# Fitting a nanobody to a charged and aromatic phosphatase surface

How do you cover exposed aromatic rings when charged side chains sit right beside them? The rings invite nonpolar packing, but burying a charge without a partner is costly. That is the problem at this loop-rich site on a protein tyrosine phosphatase family protein from Breoghania sp.

Target sequence: MIKDIFNLRMVSSQYWTAGQPSEEQLADVAKEGFDLVLNIAPQDPRYSLEDEERTVKSLGMEYQLIPIDFKAPTLEDYDRVEAALLMAKDKRVFIHCAANYRVTTIFGCFAVNHLGWSQAEWDDFIADVWNISEFPIWVDYKAQLKHHVKELAK

Starting nanobody (VHH): QVQLQESGGGLVQAGGSLRLSCAVSGSIFDFYAYDWYRQAPGKQRELVASLILGVLANYADSVKGRFTITRDNAKNTVYLQMNSLKPEDTAVYYCHAEDLNAPGYTPDADYWGQGTQVTVSS

This is the structural model for those sequences.
């Protein structure tokens, strides 16, 4: 069942965010009519599928991997994800990491920059999935992203 | 500084059960990923089970449905419940922990126990 995908958030008809899906759950994502699976977690045997790219492509979807180190996220990581999402602006995108921690922070920033979200909507989106205040690296990264979005708008 | 101490290994007949314990001492680390690995003689060490942030549990295919990883926060202890044991489960089992909040410059970001022997007789 799609609803059982770990930490799934159905942001809109175009974008769903989540933690790591199983192979069976990826088949359900394909059945929903998604075009692109964007994985932003590094490969790690503790959560990664053996060959997610092959699974996704065999189901008729596109696959992109943009690995983002949970301990050292960068503004360049955000820029790569932003570029991928802009290239896919006419596609339905399923974006995931291990637990939706990286994704809620990075996609929320994209949503503020491109989808008309407020800062409060970004904050609420993160808080619905995790308590970011327990992770000093990510508190700092979110502040960097907020500043980065302001610089891009100039 | 974190130290890991395994216990609960031993000799058991096939079909039996054991519960391994990994006592975590030192600083309290609410943000660790906890794993159990095993290594049989002449084989590479393999991941058996993981528990990320206390909520995301994953298992090797060879142990799914038989093994369960859990954490008791009050005792600061991680467990591996092993049911329906088979001779091929015979190995040294290692507890492993990773601090998910450690900056890349911190040298002791992950920790290993010394291992506990599990022997499953036919």
């Amino acid at each position: 069942m799609i609803k059982d995908i770990f930490n799934l958030r159905m942001v809109s008809s175009q974008y769903w965010t989540a933690g790591q899906p199983s192979e069976e759950q990826l088949a359900d994502v394909a059945k929903e009519g998604f075009d692109l699976v964007l994985n932003i977690a590094p490969q790690d045997p503790r959560y990664s599928l053996e060959d997610e790219e092959r699974t996704v492509k065999s189901l008729g979807m596109e696959y992109q991997l943009i690995p983002i180190d949970f301990k050292a996220p960068t503004l360049e990581d955000y820029d790569r994800v932003e570029a991928a999402l802009l290239m896919a602006k006419d596609k339905r995108v399923f974006i995931h990491c291990a637990a939706n921690y990286r994704v809620t922070t990075i996609f929320g920033c994209f949503a503020v920059n491109h989808l008309g979200w407020s800062q409060a909507e970004w904050d609420d989106f993160i808080a619905d999935v995790w308590n970011i205040s327990e992770f000093p690296i990510w508190v700092d990264y979110k502040a960097q992203l907020k500043h980065h979005v302001k610089e891009l708008a100039k | 500084q974190v130290q890991l101490q395994e216990s609960g290994g031993g000799l058991v007949q096939a079909g039996g059960s054991l519960r391994l314990s990994c006592a975590v001492s030192g600083s309290i680390f609410d943000f660790y990923a906890y794993d159990w690995y095993r290594q049989a003689p002449g084989k590479q060490r393999e991941l058996v089970a993981s528990l990320i942030l206390g909520v995301l549990a994953n298992y090797a295919d060879s142990v799914k449905g038989r093994f369960t990883i859990t954490r008791d926060n009050a005792k600061n202890t991680v467990y591996l419940q092993m049911n329906s044991l088979k001779p091929e489960d015979t190995a040294v089992y290692y507890c492993h922990a990773e601090d998910l909040n450690a900056p890349g410059y911190t040298p002791d970001a992950d920790y290993w126990g010394q291992g506990t022997q599990v022997t499953v007789s036919s």

Every complex here is modeled, and every binding outcome is a prediction rather than a measurement. Numbering is sequential along each chain, with no antibody scheme, and residues belong to the binder unless marked as the target's. Each step is compared with the template, the best design so far.

## CDR1 and the CDR3 loop

Step 1 changes F to S at position 29 and D to S at position 30 in CDR1, plus A to I at position 102 in CDR3. Only A102 reaches the target, grazing its K71 and I137. Predicted affinity rises sharply, and this becomes the template. The I102 backbone hydrogen-bonds to target K71, Y32 meets target F70 and K71, and I52 meets target R46, while F31 leaves target F135. The loops seem to resettle, though no single mutation can take credit.

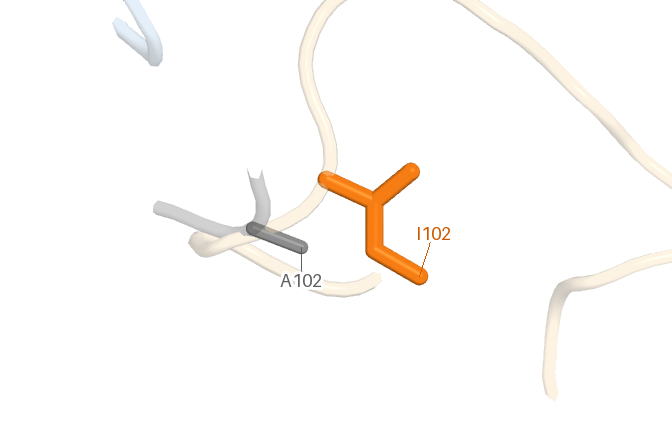
A to I at position 102, with the old binder overlaid on the new pose, old side chain gray and new orange; target residues, blue elsewhere, are too distant to draw. The close-ups each come from a single predicted structure, whose polar contacts are dashed; the text counts only contacts that most of the models share.

Step 2 makes two CDR3 mutations, L to Y at position 100 and G to D at position 104. L100 rests against target F70 and F135, and the G104 backbone hydrogen-bonds to target D69 and K71. The variant ranks far worse. Y100 bonds to the target's E134 backbone but leaves F70, and positions 102 and 104 lose their bonds, suggesting a loosened loop.

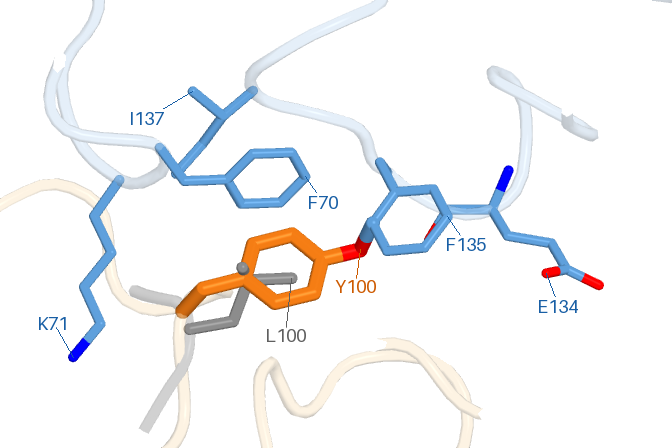
L to Y at position 100, with target F70, E134 and F135.

Step 3 pairs L to Y at position 100 with I to E at position 102, whose backbone holds target K71. Predicted affinity falls steeply. Y100 contacts target F70 and F135 through W138, and E102 touches target P136, but positions 102 and 104 again lose their backbone bonds. Extra packing apparently cannot compensate.

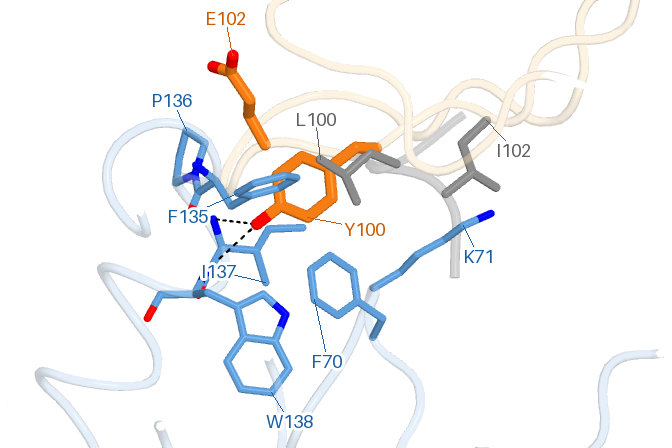
L to Y at position 100 and I to E at position 102, with target F70, K71 and F135 through W138.

## Around target R46, F70 and K71

Step 4 changes S to Q at position 50 and I to V at position 52 in CDR2, with E to T at position 98 in CDR3. S50 and I52 touch target R46, I52 also touches target Y47, and E98 forms salt bridges with target R46 and K71. The calculation strongly disfavors this set. No reliable pose emerges, so the missing carboxylate is only a plausible cause.

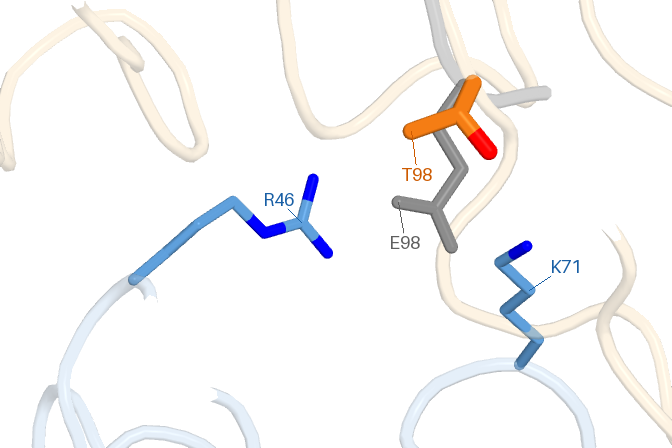
E to T at position 98, overlaid on the template's pose, with target R46 and K71.

Step 5 introduces D to R at position 35 in CDR1, E to D at position 98 and D to Q at position 99. D35, like E98, pairs with target R46, while the D99 backbone bonds to target K71. Binding is much less likely, by the model, and the geometry is uncertain. R35 may repel target R46, and the shorter D98 may fall short of its partners.

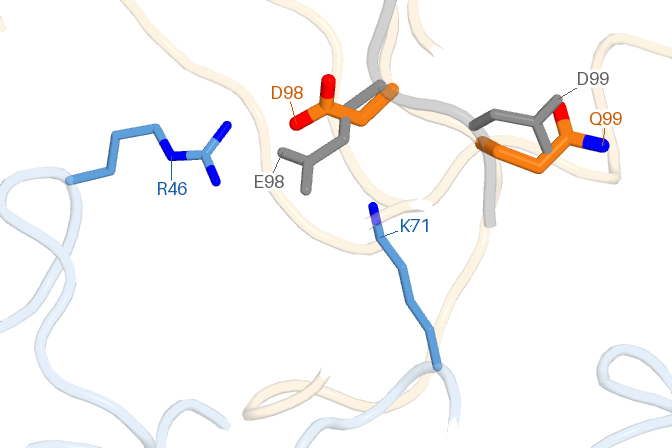
E to D at position 98 and D to Q at position 99, overlaid on the template's pose, with target R46 and K71.

Step 6 spans all three CDRs: Y to E at position 32, N to Y at position 58 and G to E at position 104. Y32 lies against target F70 and K71, N58 bonds to the target's R46 backbone, and G104 holds target D69 and K71. Predicted affinity decreases greatly. The model cannot place this binder reliably, but a carboxylate is probably a poor neighbor for target F70.

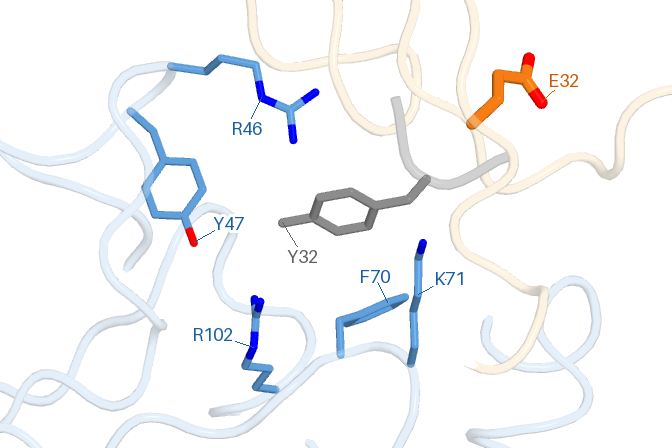
Y to E at position 32, with target F70, K71 and R102.

Step 7 combines Y to V at position 32, V to I at position 55 in CDR2 and D to V at position 99. The old residues contact target F70 and K71, F6, and K71, respectively. This ranks far worse, with no dependable pose. Losing the ring at 32 is one possible reason.

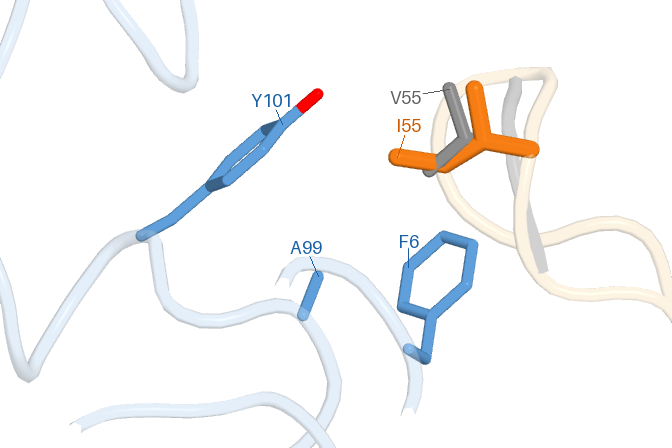
V to I at position 55, overlaid on the template's pose, with target F6, A99 and Y101.

Step 8 changes I to L at position 52, E to Y at position 98 and G to A at position 104. Between them, the originals engage target R46, Y47, D69 and K71. A large fall in predicted affinity follows. The new contacts are unresolved, though tyrosine cannot replace the salt bridges of E98.

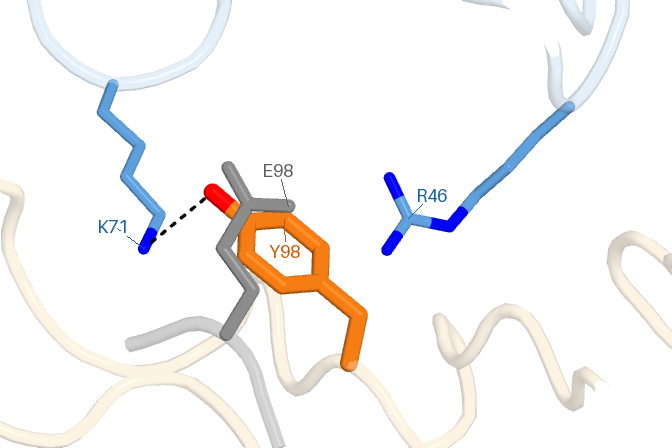
E to Y at position 98, with target R46 and K71.

Step 9 tries Y to D at position 32, beside target F70 and K71, and N to E at position 101, which brushes target I137 from CDR3. The pair is heavily disfavored by the calculation. No trustworthy pose explains why, but suspicion again falls on the lost ring.

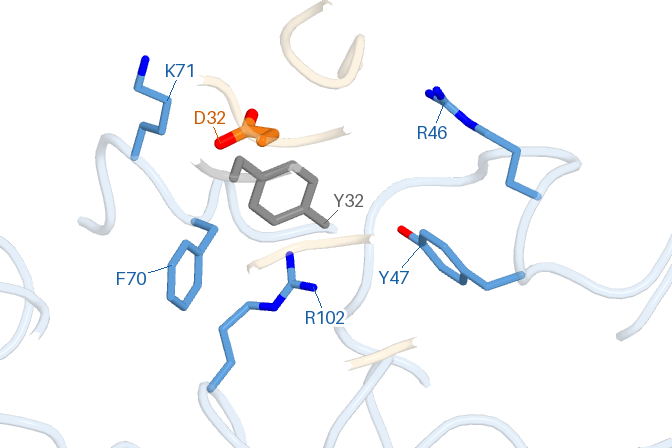
Y to D at position 32, with target F70, K71 and R102.

## Target F6, F135 and their polar neighbors

Step 10 makes D to E at position 35, L to F at position 56 in CDR2 and L to I at position 100. D35 pairs with target R46, L56 covers target F6, Y47 and A98, and L100 touches target F70 and F135. Predicted affinity decreases. The salt bridge survives, F56 adds target A99, and I100 adds target I137. However, S50 leaves target R46 and I52 leaves target Y47, so the new shapes may displace their neighbors.

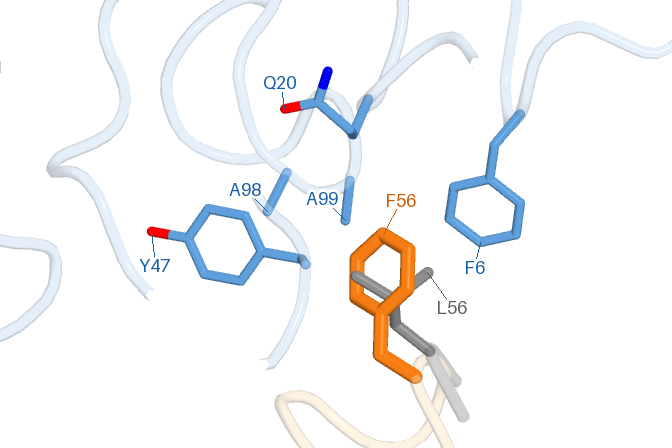
L to F at position 56, with target F6, Y47, A98 and A99.

Step 11 changes Y to R at position 34 in CDR1, L to A at position 100 and G to S at position 104. Y34 has no stable target contact, L100 meets target F70 and F135, and G104 bonds to target D69 and K71. The variant ranks better and becomes the template. R34 stays out of contact, A100 keeps target F135, and S104 bonds to target D69. S30 now reaches target E134 and F135, and Y32 bonds to target R102. A smaller residue at 100 may let CDR1 settle closer, although packing against target Y47 is lost.

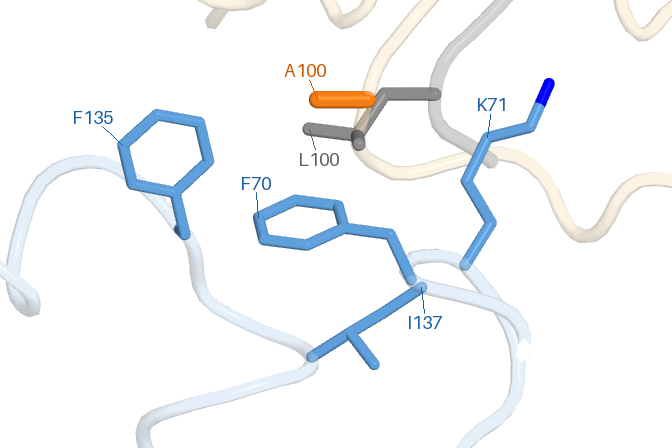
L to A at position 100, with target F70, K71, F135 and I137.

Step 12 alters CDR3 with D to S at position 99, N to D at position 101 and I to K at position 102. D99 and I102 skim target K71, while N101 touches target P136 and bonds to the target's I137 backbone. Predicted affinity is essentially unchanged. S99 gains a backbone bond to target K71, D101 and K102 make only glancing contact, and S30 loses its bond to target E134. These effects may cancel, and the template stays.

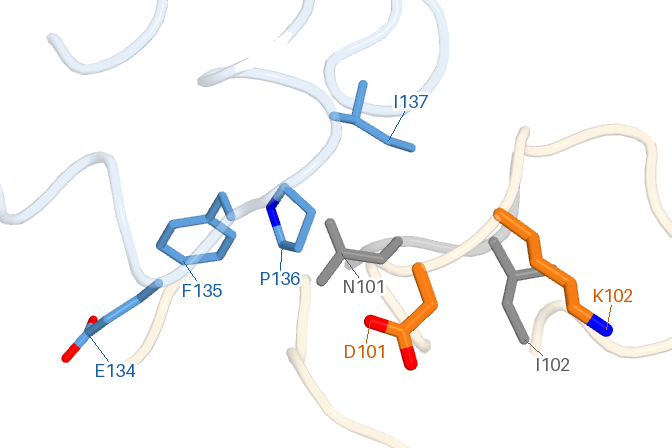
N to D at position 101 and I to K at position 102, with target E134 through I137.

Step 13 brings D to Q at position 35 and S to W at position 50, both facing target R46, plus Y to L at position 105, where CDR3 touches target A72. It ranks about the same and is not kept. Q35 and W50 both hydrogen-bond to target R46, while L105 loses contact. Neutral bonds and tryptophan packing may substitute for this salt bridge.

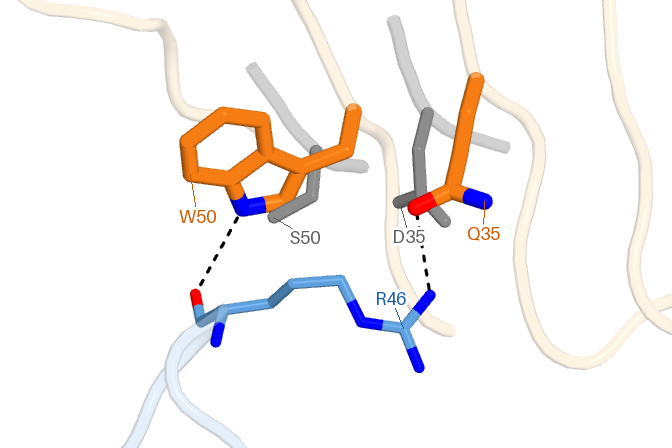
S to W at position 50 and D to Q at position 35, with target R46.

## The CDR1 face and adjoining loops

Step 14 changes S to A at position 30 and A to L at position 33. S30 bonds to the target's E134 backbone and touches its F135, while A33 grazes target R46. By the model, binding becomes less likely. A30 keeps the packing but loses the bond. L33 presses on target R46, which gains bonds to Y37 and S50 but loses its salt bridge to E98. Either loss could be responsible.

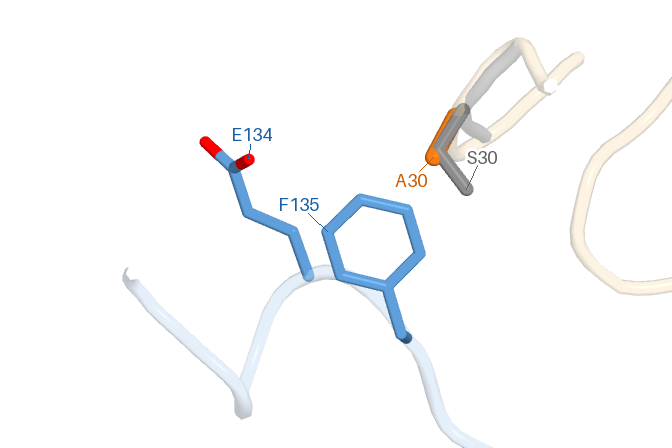
S to A at position 30, with target E134 and F135.

Step 15 makes Y to F at position 32 and L to P at position 56. Y32 touches target F70 and bonds to target R102, and L56 contacts target F6 and A98. Predicted affinity increases, and both mutations enter the template. F32 keeps target F70 and P56 keeps target F6, while V55 gains target A98 and A99 and I52 regains target Y47. Proline may shape CDR2 favorably, and the hydroxyl at 32 looks dispensable.

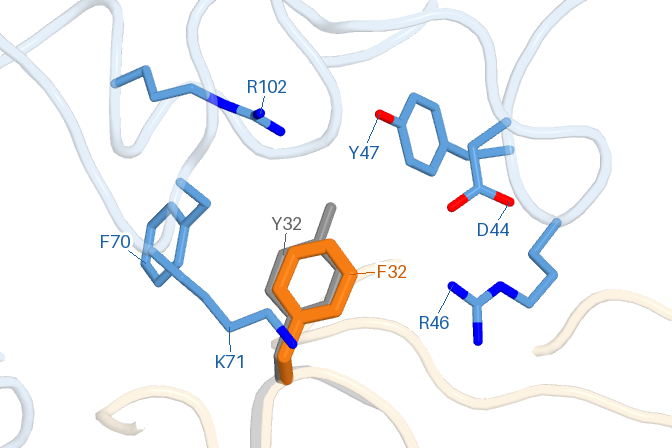
Y to F at position 32, with target R46, F70 and R102.

Step 16 changes F to Y at position 32, L to F at position 53 in CDR2 and S to L at position 104. F32 touches target F70, L53 nestles among target F70, Y101 and F135, and S104 bonds to target D69. The result ranks far worse. F53 keeps the same partners and Y32 adds target K71, but L104 loses contact. That missing bond, or crowding at 53, may be the cost.

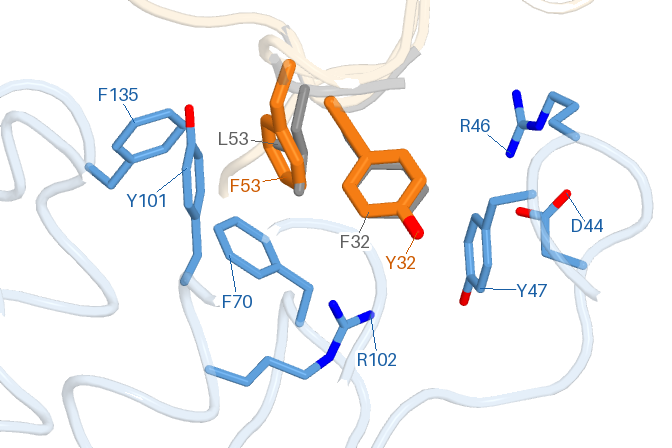
F to Y at position 32 and L to F at position 53, with target F70, Y101 and F135.

## The whole interface

The best design comes from step 15, carries the mutations of steps 1, 11 and 15, and has far higher predicted affinity than the start.

Its sequence: QVQLQESGGGLVQAGGSLRLSCAVSGSISSFFARDWYRQAPGKQRELVASLILGVPANYADSVKGRFTITRDNAKNTVYLQMNSLKPEDTAVYYCHAEDANIPSYTPDADYWGQGTQVTVSS

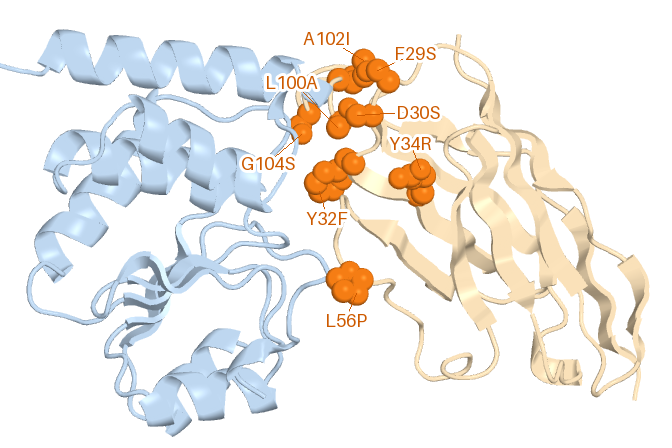
The final complex, with the target pale blue, the binder pale orange and side chains that differ from the start as orange spheres.

The predictions favor acidic partners for the target's basic residues: E98 for target R46 and K71, and D35 for target R46, although Q35 is tolerated alongside W50. They favor nonpolar cover for the rings, with an aromatic residue at 32 against target F70, I52 on target Y47, L53 among target F70, Y101 and F135, and V55 and P56 on target F6. Small side chains complete the modeled fit, with A100 on target F135, S30 bonding to the target's E134 backbone and S104 bonding to target D69.

Because the mutations come in groups, these individual preferences remain inferences. With that caution, the predictions argue against replacing E98, removing the ring at 32, placing a positive charge at 35, or putting bulky side chains at 100 and 104, even when a variant gains contacts.